Client: What is the target, and where does the binder sit?

Consultant: The target is TsaE, a tRNA threonylcarbamoyladenosine biosynthesis protein from the canis group. The site is a hydrophobic patch on its helices, bordered by charged residues and a loop. All structures and binding effects discussed here are computed, not measured.

Client: The target sequence is: MLQFKYSSVDLVFLEKLARFIALGLKKGDSISLVGDLGVGKTTFVRFLVHALAPCEDVGSPTFSIINEYHSNKFTIYHIDLYRINSLREVYDLGIESICDDGVGIIEWPDLLNDILDFNLKINIKYSTKENLRDVEVFIKDDDKCGIFESFVSSN

The starting 89-residue minibinder is: PGPEQIAEWRKQQRALQRQINKLADELEALYGILLQNVHALEKQPDPDGPRAQAIRRNSAAVMADIFVLLDQWDSLSKQWQAIQAKINQ

Computed backbone of the complex, before any changes:
């Protein structure tokens, strides 16, 4: 798994990053999204979902743990485990098998770190300025890493 | 807004959907070229040689094209969403 770091990036860059990552997603891929509350995780997920399913009416999820969106390539599962306290609850919800059926985008993924082999891991942290973030991207797949190096060189 | 206005807005959304679908096909093709270039670079005996550098320049050009199309995608998606907001009103 290779690491890519971006220091002091703004929202425009985060949107660009999310849209590029979305182009490379395939059925069975899973994304781990880590960061403090309010850092921009849900905004980043919205960018990803819009880049995969631009004509779905992507509203704010109600109090559901799992939201589904349908693209022409696969189903997108937006999963938020913030309120989930045990692996038993994870298994009861079928989360492990859902990610095999489509693309899983998981916020607060700590309970799954030993269960799922995430294809991408994204960590978003506050940077030195309030409007800026530090972003780390970990990519497992060698082909995706090679393609992502082209994104790095162009940005 | 009456039924005729909603029907016209839905017609506009379908036209936007068709344009978005065309962009999706083009973006997939460009992304495939980036992958082909990754494999071509792996085969280069000199990673800093003129052939490897030519492949990297091509990938940079393809990347630029991808982001032009992603900007068009974003514009179309925003138009679609703006119409949806009117329908939901």

How do they meet?

Consultant: Binder helix 1 lies against target F20, L23 and I147. Helix 2 also covers F20 and reaches past target R19 to the loop around P54. Each trial makes its swaps in the running best binder, initially this one.

Client: Might the A60->L + D71->N variant be expected to bind more poorly?

Consultant: Yes, far poorer binding is expected. On helix 2, A60 only grazes target S154, while D71 forms a salt bridge with target R19. The variant has no reliable pose. Losing the charge or adding bulk could each be responsible.

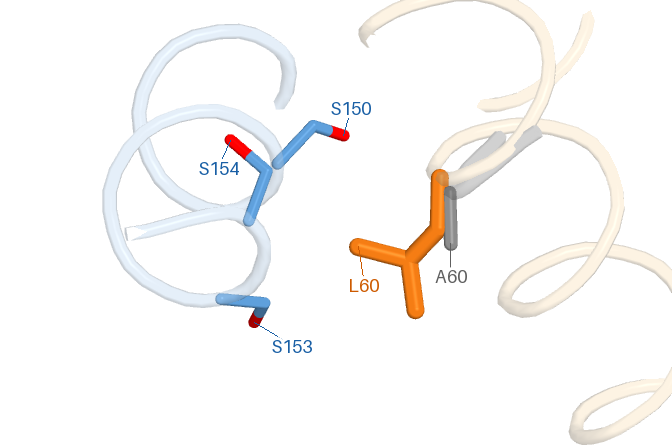
A60->L near target S150, S153 and S154, with the old side chain gray, the new one orange and target residues blue. Here and below, any dashes link polar atoms that lie close in one sampled model; a bond that most other predictions lack is treated as absent in the text.

Client: Is S59->Q + F67->I expected to increase affinity?

Consultant: No, a decrease is expected. On helix 2, Q59 turns a marginal contact with target S150 into a hydrogen bond. But F67 rests against target K16, F20 and F151, whereas I67 merely brushes N155. The lost ring packing may outweigh the new bond.

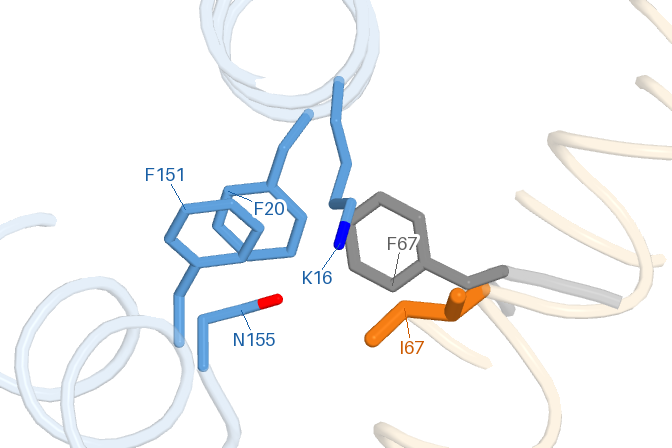
F67->I with target K16, F20, F151 and N155.

Client: What does L34->N + D74->S do to complex formation?

Consultant: It is predicted to be disfavoured. On helix 2, S74 replaces a like-charge pairing with target E15 by a hydrogen bond. On helix 1, however, N34 loses leucine's packing against target F20 and I147. A polar amide probably suits that greasy surface poorly, though the swaps are not separated.

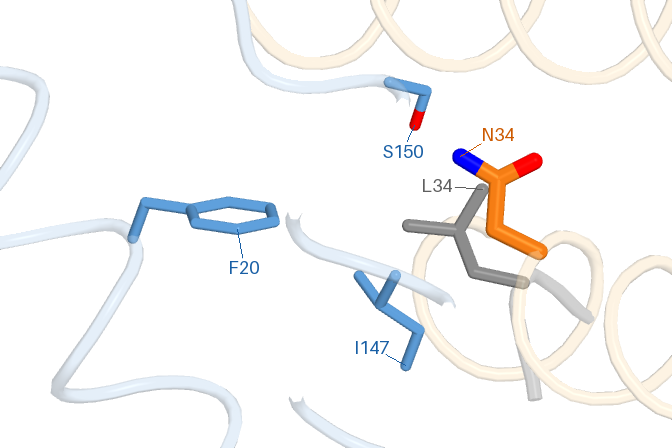
L34->N with target F20, I147 and S150.

Client: Might D74->Q + N88->H weaken binding?

Consultant: Yes, weaker binding is expected. Unlike the acidic D74, Q74 hydrogen-bonds to target E15, and position 88, near the binder's end, skims target D57 either way. Elsewhere, binder F67 and W80 lose contact with target F20 and E56, respectively. The local contacts don't explain the decline.

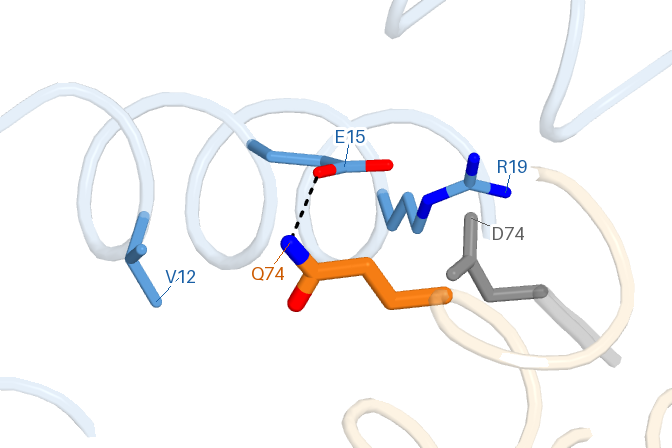
D74->Q with target V12, E15 and R19.

Client: Should S59->D + L70->F raise affinity?

Consultant: No, a large decrease is expected, with no dependable pose. S59 hardly meets target S150, but L70, midway along helix 2, lies against target R19 and makes a backbone hydrogen bond with it. A ring might crowd that spot, or the new acid might be unwelcome.

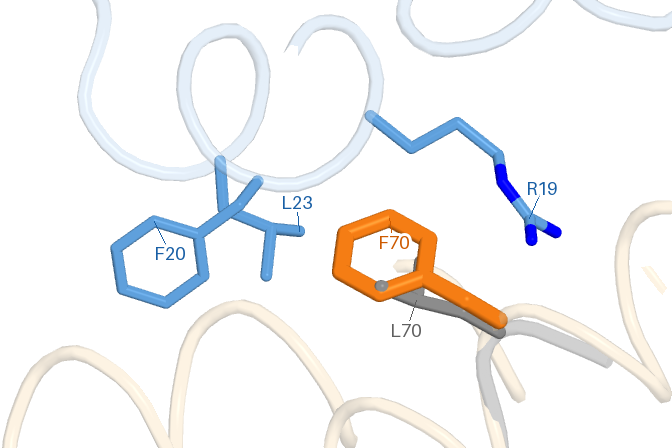
L70->F, laid onto the earlier design's pose, with target R19, F20 and L23.

Client: Predict the effect of L35->Q on complex formation.

Consultant: It is predicted to be disfavoured. L35, on helix 1, contacts target D143 and I147, and glutamine keeps only I147. This single swap suggests that a nonpolar side chain fits better here.

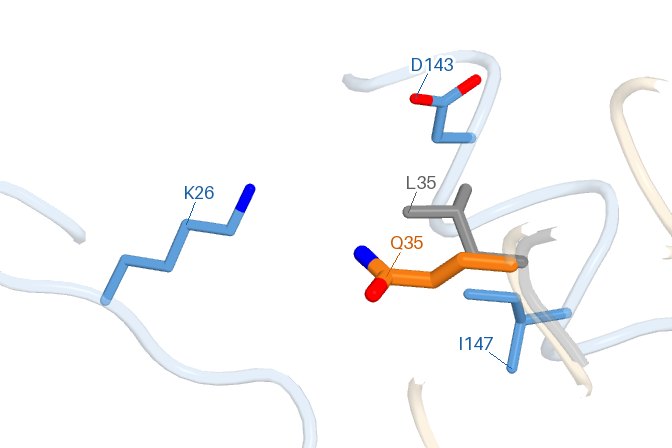
L35->Q with target K26, D143 and I147.

Client: Might the L35->R variant bind more poorly?

Consultant: Yes, much poorer binding is expected. Arginine could in principle pair with target D143, yet no convincing pose emerges. Putting a long, charged side chain where leucine covers target I147 probably costs too much.

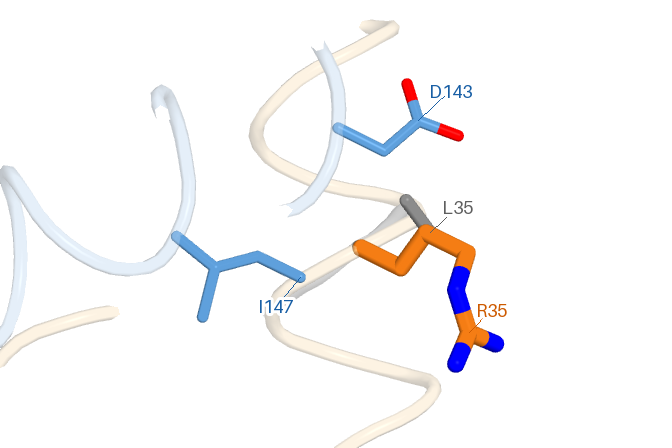
L35->R with target D143 and I147.

Client: Is L35->E + I66->M expected to increase affinity?

Consultant: No, a steep drop is expected. E35 keeps target I147 but loses D143, which may repel it. On helix 2, I66 packs against target F20, while M66 only grazes L23. Binder F67 also leaves F20, and D71 loses its salt bridge to target R19. Either swap could contribute.

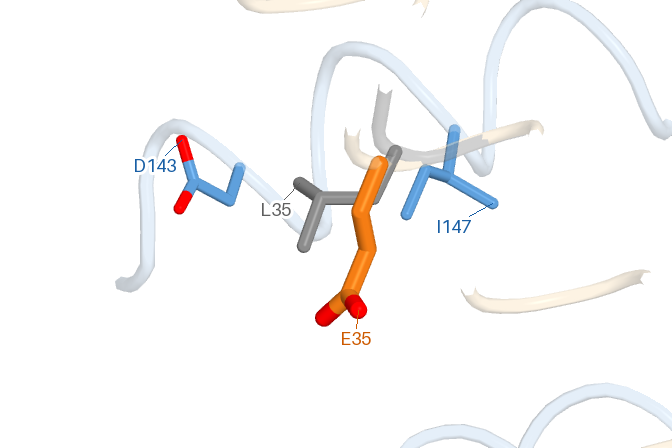
L35->E with target D143 and I147.

Client: How does F67->Y affect complex formation?

Consultant: The prediction is unfavourable. Tyrosine keeps target K16 and F151 and hydrogen-bonds to N155, but loses F20. Its hydroxyl may draw the ring off the hydrophobic patch, and a new salt bridge from binder D74 to target R19 apparently doesn't compensate.

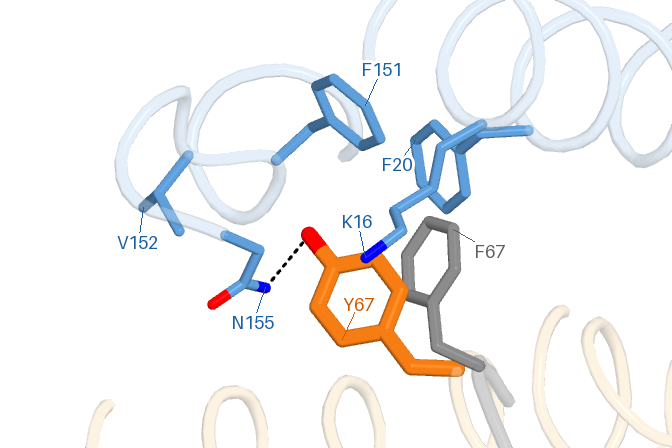
F67->Y with target K16, F20, F151 and N155.

Client: Might L35->F + D74->Y weaken binding?

Consultant: Yes, far weaker binding is expected, and the binder cannot be placed reliably. Large rings replace the leucine against target D143 and I147 and the acid near target E15. Crowding at either site is plausible.

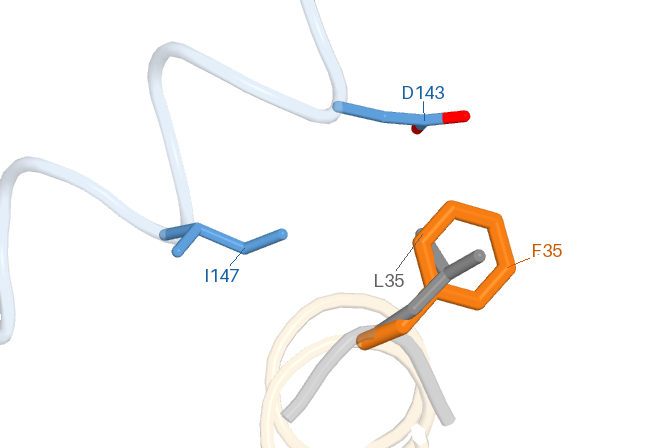
L35->F with target D143 and I147.

Client: Should L27->F + L35->M increase affinity?

Consultant: No, a large decrease is expected, again without a trustworthy pose. These helix 1 leucines contact target L23 and I147, respectively. Both replacements are hydrophobic, so shape seems to matter at one position or both. The starting design remains the running best.

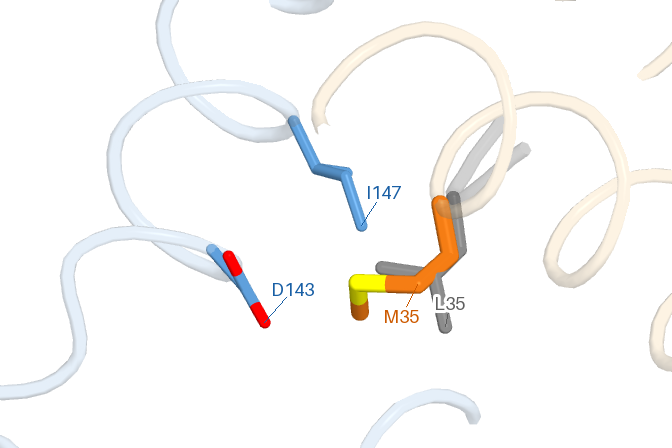
L35->M with target D143 and I147.

Client: Predict the outcome of Q81->R on complex formation.

Consultant: It is predicted to be favoured, and this becomes the running best. Q81, late in helix 2, hydrogen-bonds to the backbone of target P54 and E56. Arginine keeps the P54 bond and lies against target H50, while binder W73 gains target L52. Its longer reach may suit the loop, although several other loop contacts disappear.

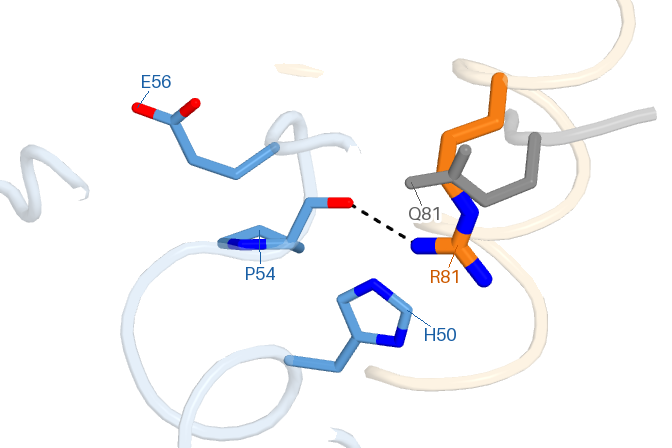
Q81->R with target H50, P54 and E56.

Client: Might adding L34->A + A60->I give poorer binding?

Consultant: Yes, far poorer binding is expected. A34 has no steady contact where leucine covers target F20 and I147, and I60, like alanine, only brushes target S154. As in the L34->N trial, lost leucine packing is a likely cause, but neither trial isolates it.

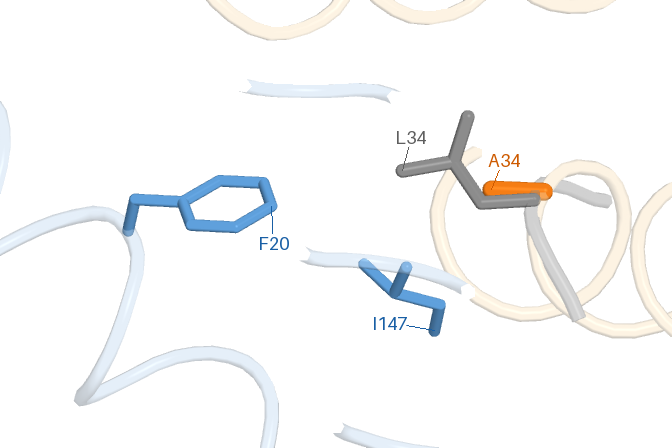
L34->A with target F20 and I147.

Client: Is F67->M expected to raise affinity?

Consultant: No, a decrease is expected. Methionine touches the same target residues, K16, F20 and F151, so its partners alone don't explain this. A flat, rigid ring may fill the space better. Binder Y31 and L70 also lose target F20 and L23, respectively.

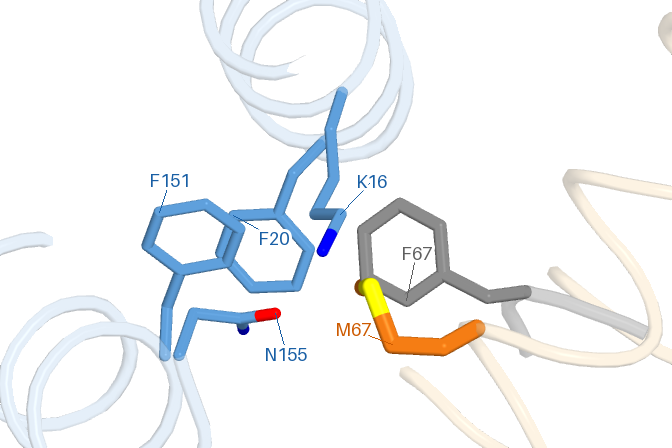
F67->M with target K16, F20, F151 and N155.

Client: What does M63->V + W73->V do to complex formation?

Consultant: It is predicted to be favoured, so both helix 2 swaps join R81 in the running best. V63 keeps target F20, S150 and S154 but loses F151. V73 keeps target P54, giving up A51, L52 and a hydrogen bond to the H50 backbone. These losses don't explain the gain, and neither swap can be credited alone.

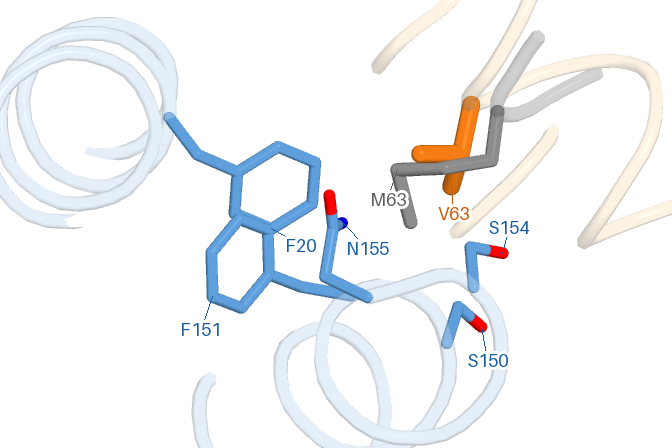
M63->V with target F20, S150, F151 and S154.

Client: Might the V63->M + L70->A variant bind more poorly?

Consultant: Yes, much poorer binding is expected. M63 regains target F151, but A70 scarcely reaches target R19, whereas leucine lies against both R19 and L23. Binder L27 and F67 lose hydrophobic contacts too. Since earlier designs tolerate M63, shortening L70 is the likelier cause.

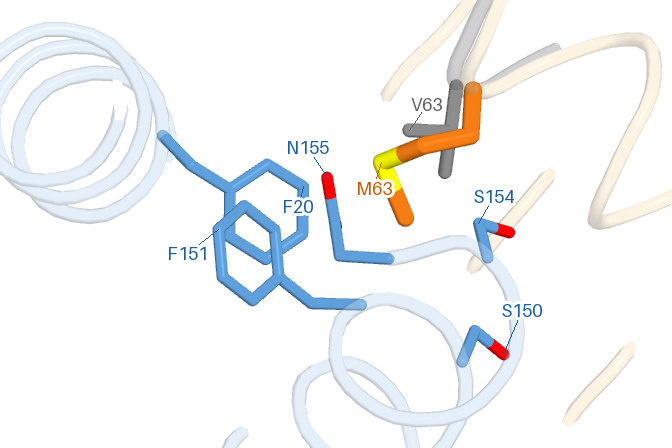
V63->M with target F20, S150, F151 and S154.

Client: Is E42->R + S77->G expected to increase affinity?

Consultant: Yes, an increase is expected, and both swaps enter the running best. On helix 1, E42 puts an acid beside target D143. Arginine instead forms a salt bridge with it and hydrogen-bonds to the backbone of target D142. On helix 2, G77 largely gives up serine's contact with target P54. Turning repulsion into attraction plausibly helps, though this trial doesn't isolate it.

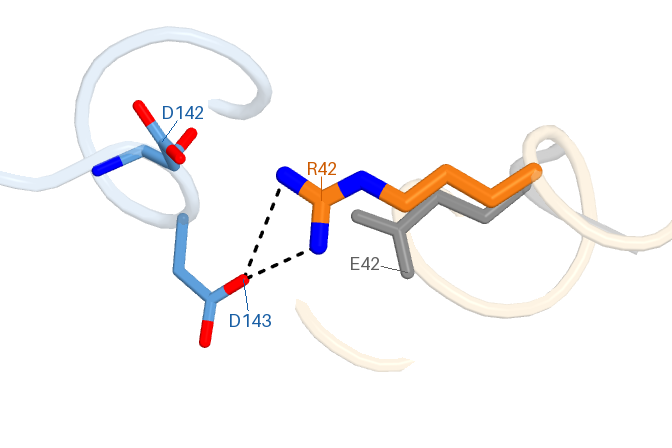
E42->R with target D142 and D143.

Client: Which design is best overall?

Consultant: The one carrying E42->R + M63->V + W73->V + S77->G + Q81->R, which is predicted to bind far better than the start. Its sequence is: PGPEQIAEWRKQQRALQRQINKLADELEALYGILLQNVHALRKQPDPDGPRAQAIRRNSAAVVADIFVLLDQVDSLGKQWRAIQAKINQ

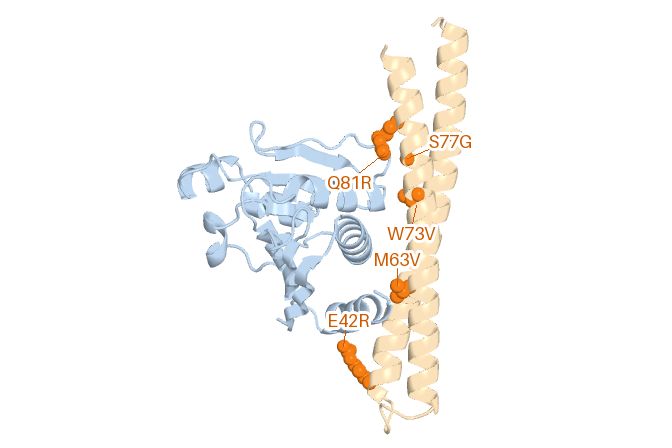
The final complex, with the target pale blue, the binder pale orange and side chains that differ from the start as orange spheres.

Client: What does this target want from a binder?

Consultant: The predictions favour a closely fitted hydrophobic centre. Binder L27, Y31, L34, L35 and V38 cover the patch around target F20, L23 and I147. F67 sets its ring against target K16, F20 and F151, and L70 lies over target R19 and L23. Single swaps directly support L35 and F67, while the others rest on paired swaps or contacts alone.

Around that centre, they favour arginine at binder 81 against the target's P54 loop. Less certainly, they favour arginine at 42 facing target D143 and an acid at 71 facing target R19. The best design also accommodates valines at 63 and 73 and glycine at 77.

They argue against polar or charged residues at 35 and against replacing F67. Paired swaps also caution against shrinking L34 or resizing L70. Above all, they discourage trading central hydrophobic packing for a hydrogen bond at the edge.